Designing a minibinder for polyamine aminopropyltransferase 1

The target is the PABS domain of polyamine aminopropyltransferase 1 from Ralstonia nicotianae. Its binding site combines a helical surface with the edge of a beta strand.

Target sequence: AGMVGAALLAGFAASDRLTHWSERALFGDEIIHAISSPYQRLVVTRWKDDLRLYINGNLQFSSRDEYRYHEALVLPALESVRGARRVLVLGGGDGLALRQILKYPQVEHVTLVDLDPRMTSLFSHAEALVALNQHAFSDPRVTVVNADAGQWLQTAADMFDVAIVDFPDPSNFSIGKLYSVPFYRLLSRHVADTGLVVIQATSPYFAPRSYWCVDATLKEAGYRTWPYHALVPSFGEWGFILAAP

Starting binder, 75 residues: LRIDRARLVIIWLFNDDGSPAMLIIAFYDRIFRIIPREDGRFVVKGNDGTRRVFDTEEEAIAYVDQEIDRLEAER

Predicted starting complex, target first:
């Protein structure tokens, strides 16, 4: 029993080192954080002043141009609802959307719902990452909830003036449910009549069918939509949808 | 207007018919909104309180471009 238990622990340790080694070979840059959570593999690399986050091997941001993405995600809604006091963020566990929202002094409360507590913990504590999000998770206006967004919305009583939906691209059934008519109808019940929603919707250039499917899905759920895009050099032209329930 | 300029973010929003709904231009902490009016003119609103009206979208964009050149020179 003890020999088998020790062998299992040694196997886990060796597996982590082998994973780390293989990721170094794949990424090329210095890995400064590497975490496997029950939900995803998080890898942060650094080259000079360029910090990059990869989730399951897919680039999520480069610190050199992520401000373009996060400004595009946040500015249309917050500039259009200038009296927004309560803001919801679904996803965005790196705190970079929070950083942009918190620049609006009239915002009194932001609720961020992200599935993976290891993501929000990493971006709350790791020095370079905390600096990148400008200590967003330490702002007293911020409440972090680690939960499934759909499940949380079913039981939440809160109402919001703006909701920022920053989910990963739909690559599997579980994420695909978060881009559905039922989900958008559920979300609309938490957004004020004069409020706005923003959806990260992939690239209209590289994935036009997916992008316009999200737009059509929002309209089916009863939203009026304003499609938009912005150039993010690390990804190309990236697409968003501003929506009014 | 140089789309590759550092810290410059350009966001084009569209109506259902494909017509422009709003153009947002951000340079560091300065934000300009270019909004079509019903009379066919364009209003530029800055987050510094600036409000200007132009006959065409091209003129509104040129104004913002000049403001960004001034701001860049001051940095």
């Amino acid at each position: 029993a003890g020999m088998v238990g020790a062998a299992l622990l040694a196997g886990f340790a060796a597996s982590d080192r082998l994973t780390h080694w293989s990721e170094r070979a794949l990424f090329g840059d210095e890995i400064i954080h590497a975490i496997s959570s029950p939900y995803q593999r998080l890898v942060v690399t650094r080259w000079k002043d360029d910090l990059r986050l990869y989730i399951n091997g897919n680039l999520q941001f480069s610190s050199r141009d992520e401000y373009r993405y996060h400004e595009a995600l946040v500015l249309p809604a917050l500039e259009s609802v200038r009296g927004a006091r309560r803001v919801l963020v679904l996803g965005g566990g790196d705190g970079l959307a929070l950083r942009q929202i918190l620049k609006y002094p009239q915002v009194e409360h932001v609720t961020l719902v992200d599935l993976d507590p290891r993501m929000t913990s990493l971006f709350s504590h790791a020095e370079a990452l905390v600096a990148l999000n400008q200590h967003a998770f330490s702002d007293p206006r911020v409440t972090v909830v680690n939960a499934d967004a759909g499940q949380w919305l079913q039981t939440a009583a809160d109402m919001f003036d703006v909701a920022i939906v920053d989910f990963p691209d739909p690559s599997n059934f579980s994420i695909g449910k978060l881009y559905s008519v039922p989900f958008y109808r559920l979300l609309s019940r938490h957004v004020a009549d004069t409020g706005l929603v923003v959806i990260q919707a992939t690239s209209p250039y590289f994935a036009p069918r997916s992008y316009w499917c999200v737009d059509a899905t929002l309209k089916e759920a009863g939203y009026r939509t304003w499609p938009y895009h912005a150039l993010v050099p690390s990804f190309g032209e990236w697409g968003f949808i501003l929506a009014a329930p | 207007l140089r789309i590759d300029r550092a810290r410059l973010v350009i966001i084009w929003l569209f109506n259902d018919d494909g017509s422009p709904a709003m153009l947002i231009i951000a340079f560091y902490d300065r934000i300009f909104r270019i909004i079509p009016r019903e009379d066919g003119r364009f209003v530029v609103k800055g987050n510094d309180g600036t409000r200007r009206v132009f006959d065409t979208e091209e003129e509104a964009i040129a104004y913002v471009d000049q403001e960004i050149d001034r701001l860049e020179a001051e940095r």

At the start, the binder's N-terminal backbone hydrogen bonds to target Y67 and R68, and binder F14 pairs backbone to backbone with target P227. Binder I11 and I13's other neighbors along the first strand lie between these anchors, near target P76 and Y228, while binder I31 rests on target L75 and E79.

All structures and binding outcomes here come from computational prediction, not from measurement. Each mutant is made from, and compared with, the parent, meaning the best design so far.

1. Together, F14Y, D16Q and R41K have a favorable predicted effect on binding. Binder Y14 keeps the backbone pairing with target P227 and adds packing and a hydrogen bond to target H229. In the following loop, Q16 trades a salt bridge with target K219 for packing, while position 41 stays off the interface. Binder W12 also gains a backbone pairing with target H229. A better joined strand edge may explain the gain, though no single replacement can be credited. This mutant becomes the parent.

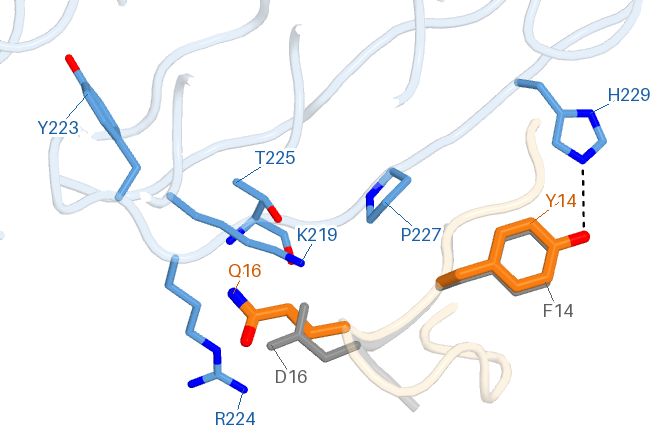
F14Y and D16Q near target K219, P227 and H229, with old side chains in gray, new ones in orange and target residues in blue. Dashes in these pictures mark polar contacts in a single prediction; the text follows the consensus of the predictions, so the two can differ.

2. Computationally, the binder carrying I3Q binds slightly less well than the parent. Either loop residue bonds through its backbone to target R68 and lies against target L231, but polar glutamine is probably a poorer partner for leucine. Binder L8 also loses its bond to target R68. The parent stays.

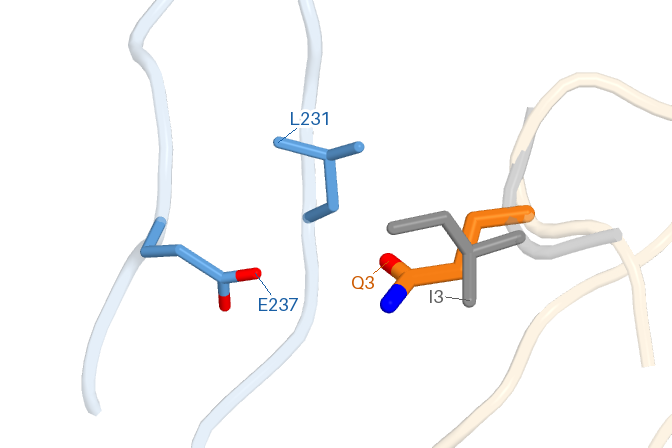
I3Q beside target L231 and E237.

3. Following L1M, L8I, A26P and I31T, the modelled complex is far less stable. Position 1 remains free, I8 loses the backbone bond to target R68, and T31 lets go of target L75. P26 presses on target E71 and L75, which alanine only grazed, and the binder shifts. Proline lacks an amide hydrogen and may distort the second strand, but its effect is not isolated. Nothing is kept.

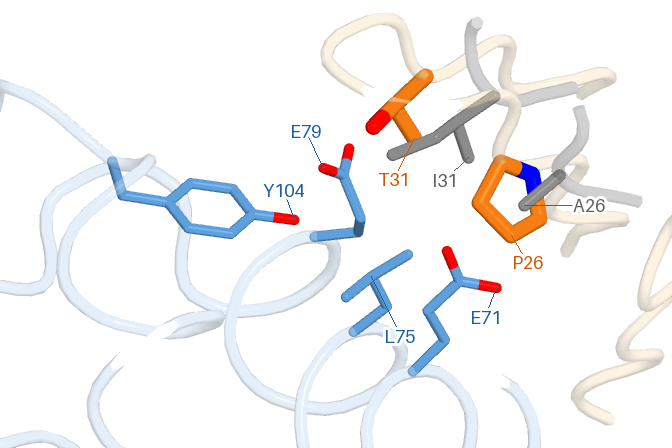
I31T and A26P with target E71, L75, E79 and Y104.

4. When you put Y14F, Q16R and I31T into the binder, predicted affinity falls sharply. Binder positions 12 and 14 both lose their backbone pairing with the target strand. R16 leaves target K219, perhaps because both are positive, and T31 retains target L75 but loses E79. The loosened strand edge is a plausible cause, although it cannot be traced to one replacement.

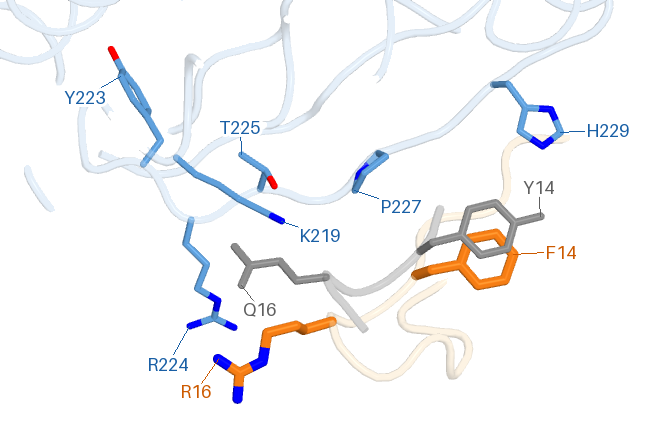
Y14F and Q16R near target K219, T225, P227 and H229.

5. In the I10L mutant, binding is predicted to be about as strong as in the parent. Both isomers only brush target H229, A230 and L231 from the first strand, so their shape seems to matter little. Binder I3 and R5 lose their backbone bonds to target R68 without evident cost, a reason for caution in blaming those bonds elsewhere. The parent is retained.

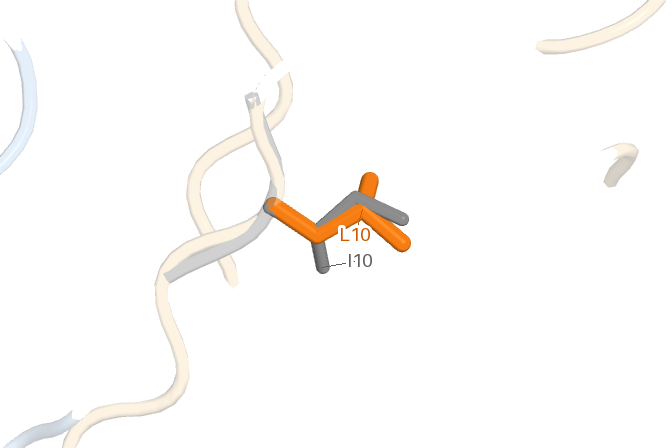
I10L, with no target residue near enough to draw.

6. The computed effect of V9I, I11V, W12R and F27R on binding is unfavorable. I9 keeps valine's contacts, and position 27 remains off the target. Binder I11 had reached target A72, L75, P76 and Y228, whereas the shorter valine reaches only Y228. R12 loses tryptophan's packing and its backbone pairing with target H229. Either thinner hydrophobic packing or the lost pairing could be responsible, and the set is dropped.

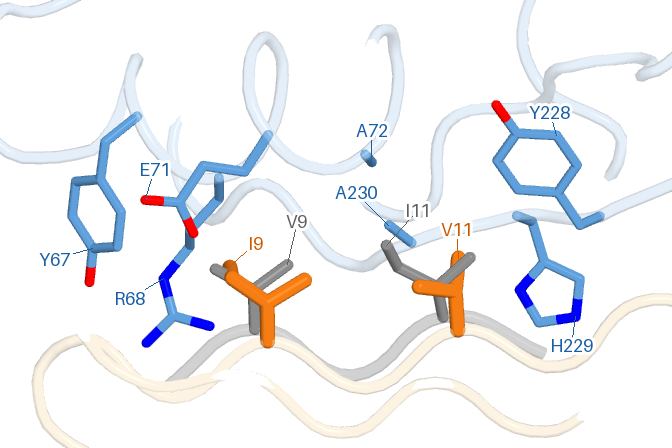
I11V and V9I among target Y67, R68, E71, A72 and Y228.

7. The binder carrying R7K, L13V and I31T is computed to bind less well than the parent. K7 holds on to target Y67 but lacks arginine's salt bridge to target E71. V13 still meets target Y228, and T31 keeps its packing while adding a hydrogen bond to target E79. Binder I11, however, loses target L75. The new polar contact apparently does not offset the other changes, so the parent stands.

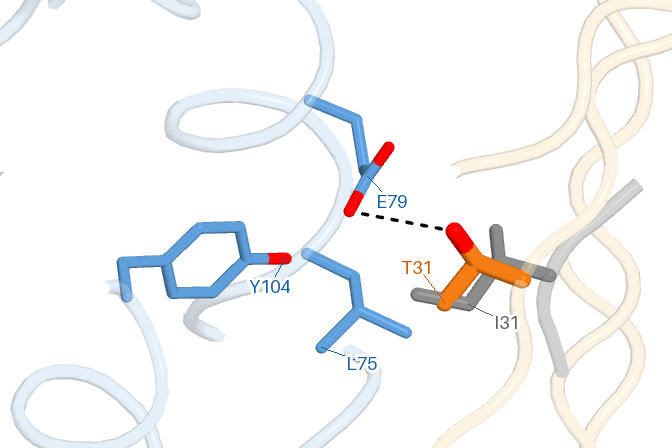
I31T next to target L75, E79 and Y104.

8. After W12G, I24M and I31Y, the predicted complex is much less stable. On the second strand, M24 extends from target P76 to L75 and E79, and on the third, Y31 keeps isoleucine's partners. G12 gives up the packing on target H229 and A230 along with the backbone pairing. Glycine is flexible and forms strands poorly, making it a reasonable suspect, though the bulkier Y31 may contribute. None is carried forward.

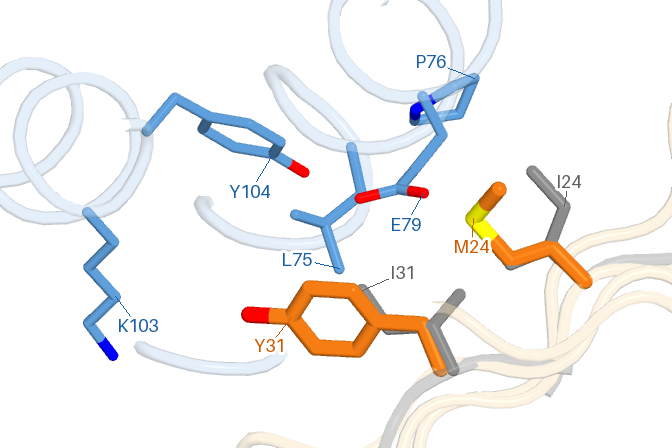
I31Y and I24M facing target L75, P76, E79 and Y104.

9. Put L8W, W12N and A26Y into the binder, and expected affinity drops steeply. In the parent, L8 bonds to target R68, W12 pairs with target H229, and A26 sits just beside target E71 and L75. The mutant cannot be placed reliably on the target, so its contacts offer no explanation. Crowding by two new aromatic rings is only a guess. The parent remains.

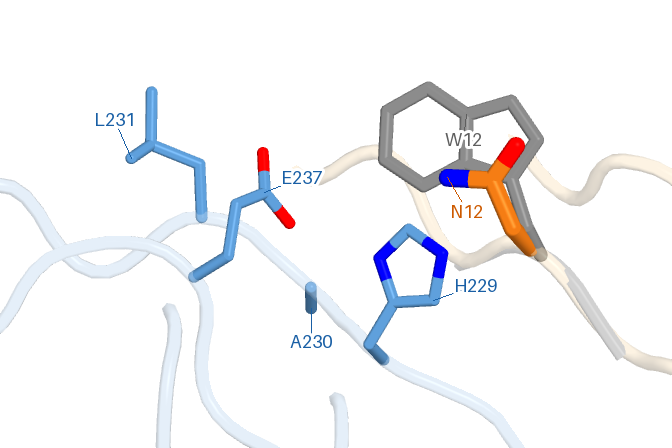
W12N with target H229, A230, L231 and E237.

10. In the L13I mutant, modelled binding is stronger than in the parent. Leucine at this first-strand position touches target Y228, while isoleucine touches both Y228 and P76. Its branch near the backbone suits a strand and seems to fit better between the target's helix and sheet. Since the replacement comes alone, the gain belongs to it, and this mutant is the new parent.

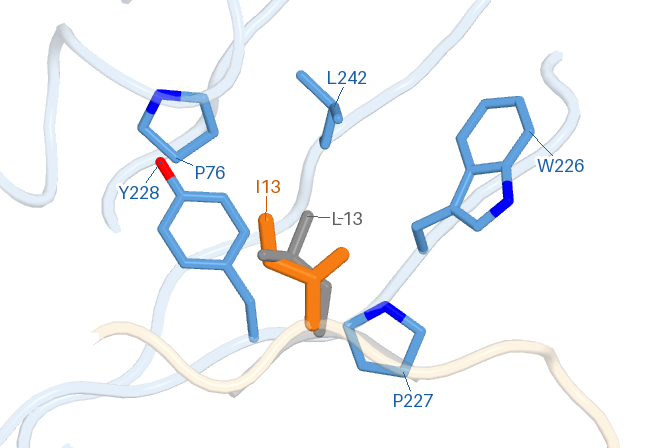
L13I near target P76, W226, Y228 and L242.

11. The predicted net effect of R5K, W12V and I24M is negligible. K5 preserves the bond to target R68, as a backbone contact can. V12 loses target A230 but still packs and pairs with H229, suggesting that a small strand-forming residue can stand in for tryptophan. M24 adds target L75 and E79, while binder Q16 loses hydrogen bonds to target K219 and T225. The parent is unchanged.

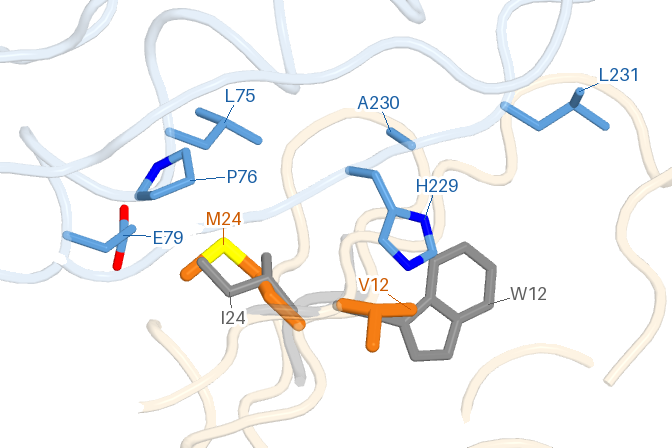
W12V and I24M with target L75, P76, E79, H229 and A230.

12. Computationally, the binder with I3E, L8I, Q16E and D29E binds comparably to the parent. E3 and I8 keep their backbone bonds to target R68, although E3 lies near the like-charged target E237. E16 retains packing on target K219 and a bond to the backbone of target T225, but loses glutamine's other hydrogen bonds. E29 gives up a loop salt bridge to target K103. The contacts do not explain why this costs so little. The replacements are not adopted.

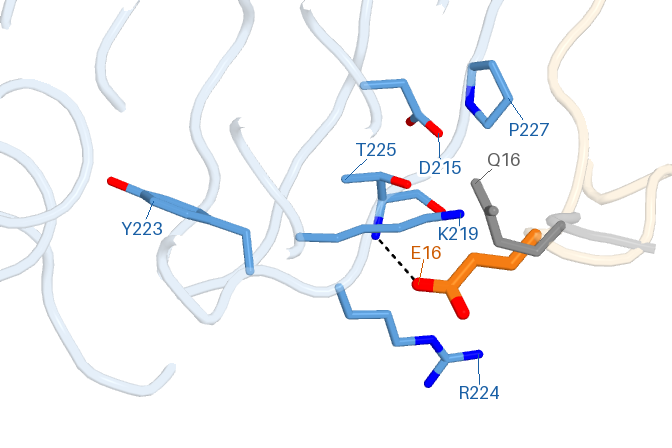
Q16E near target D215, K219, R224 and T225.

13. Following I13V, A21E and A26M, the complex is predicted to be far less stable. V13, one carbon shorter, loses target P76. On the second strand, E21 now leans on target W226, and M26 on target E71 and L75, where the alanines hardly made contact. Binder V9 loses target E71. A gap at 13 or crowding at 21 or 26 could be at fault, and the set is discarded.

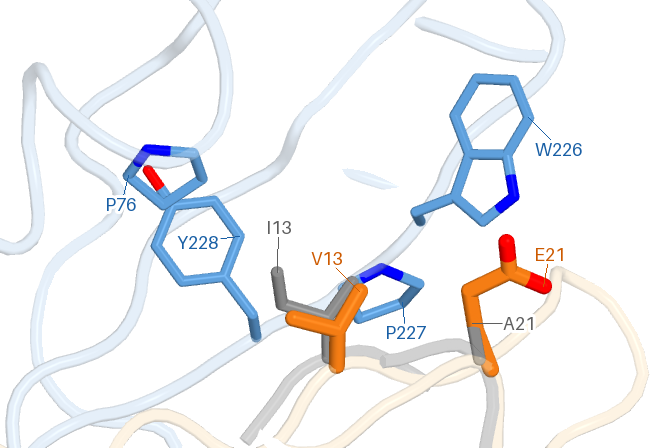
I13V and A21E beside target P76, W226, P227 and Y228.

14. When you introduce A6P, R7G, I24M and D48N, predicted affinity rises slightly. P6 stays at the fringe and N48 off the interface. G7 loses packing on target Y67 but keeps the backbone bond. M24 spans target L75, P76 and E79, where isoleucine met only P76. That reach may help, as may a reshaped loop, but M24 made the same contacts in mutant 11 without a net gain. All four replacements pass into the new parent.

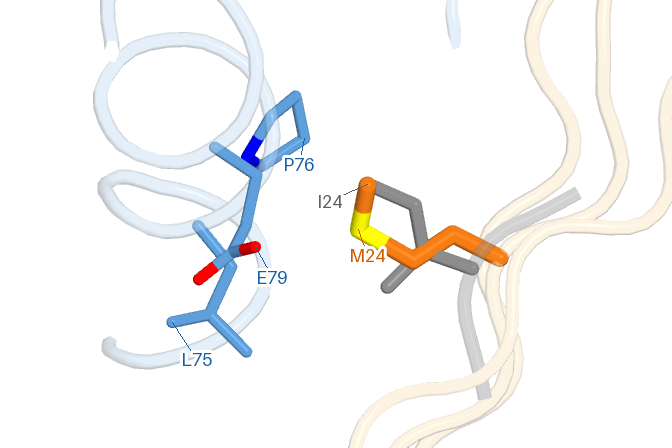
I24M against target L75, P76 and E79.

15. In the Y14F mutant, computed binding is about as strong as in the parent. Removing the hydroxyl removes the hydrogen bond to target H229, but the ring still rests on that histidine and the backbone still pairs with target P227. The hydroxyl thus appears dispensable here, which argues against crediting it alone for mutant 1. The parent keeps tyrosine.

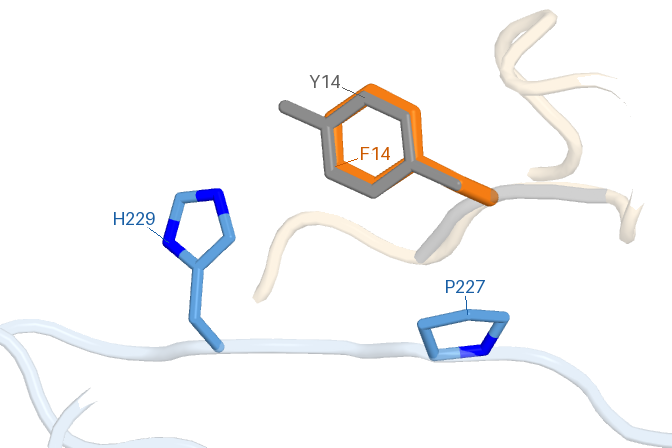
Y14F alongside target P227 and H229.

16. W12Y has essentially no predicted effect on binding. The smaller ring loses target A230 but maintains packing and backbone pairing with target H229. As with valine in mutant 11, preserving the strand pairing seems to count for more than side-chain size. Tryptophan stays in the parent.

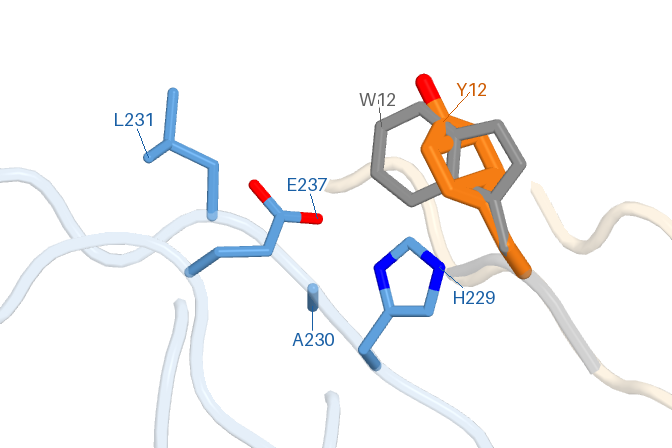
W12Y near target H229, A230, L231 and E237.

17. The binder carrying I10V is modelled to bind much like the parent. Valine, like isoleucine and leucine, only skims target H229, A230 and L231, so this position appears indifferent among these aliphatic side chains. The replacement is not kept.

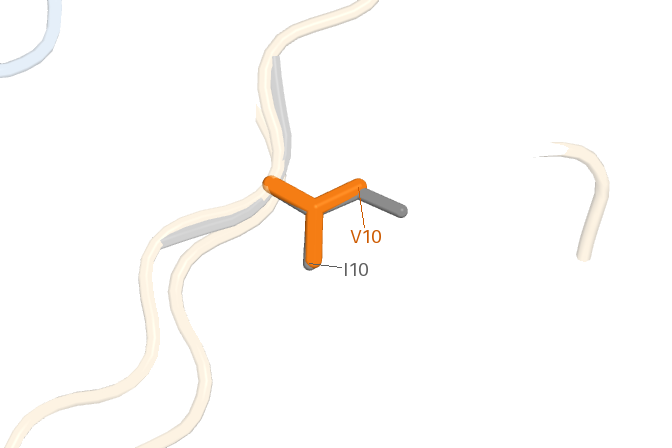
I10V, with no target residue close enough to be shown.

The best design overall is mutant 14, which carries A6P, R7G, L13I, F14Y, D16Q, I24M, R41K and D48N. It is predicted to bind far better than the starting binder, and its interface is modelled with confidence.

Final binder: LRIDRPGLVIIWIYNQDGSPAMLMIAFYDRIFRIIPREDGKFVVKGNNGTRRVFDTEEEAIAYVDQEIDRLEAER

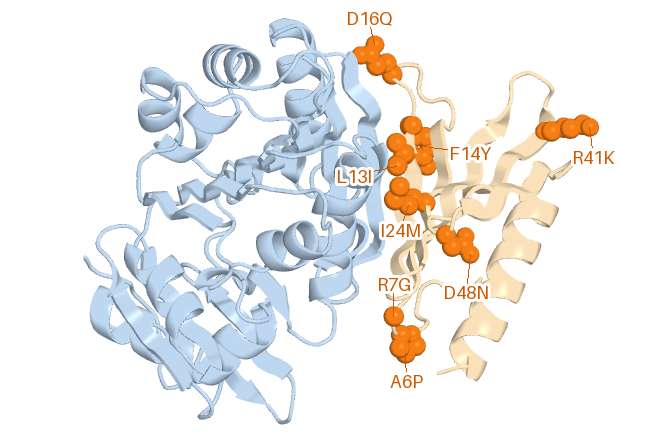
The final complex, with the target in pale blue, the binder in pale orange and side chains that differ from the start as orange spheres.

The predictions favor a binder whose first strand pairs with the target backbone at P227 and H229 while laying hydrophobic side chains against the helical surface. Binder V9 covers target Y67, R68 and E71, and isoleucines at 11 and 13 bridge target P76 and Y228, with the clearest evidence at 13. Position 12 accepts tryptophan, tyrosine or valine, and position 14 either tyrosine or phenylalanine.

Around this core, the favored design has hydrophobic M24 and I31 over target L75 and E79, polar Q16 by target K219 and T225, and nonpolar I3 against target L231. Its N-terminal loop holds target Y67 and R68 mainly through the backbone and tolerates varied side chains.

The predictions discourage valine at binder positions 11 or 13, glycine, asparagine or arginine at 12, proline or bulky residues at 26, and threonine at 31. Each of these appears only alongside other replacements, so treat them as cautions whose individual costs are unknown.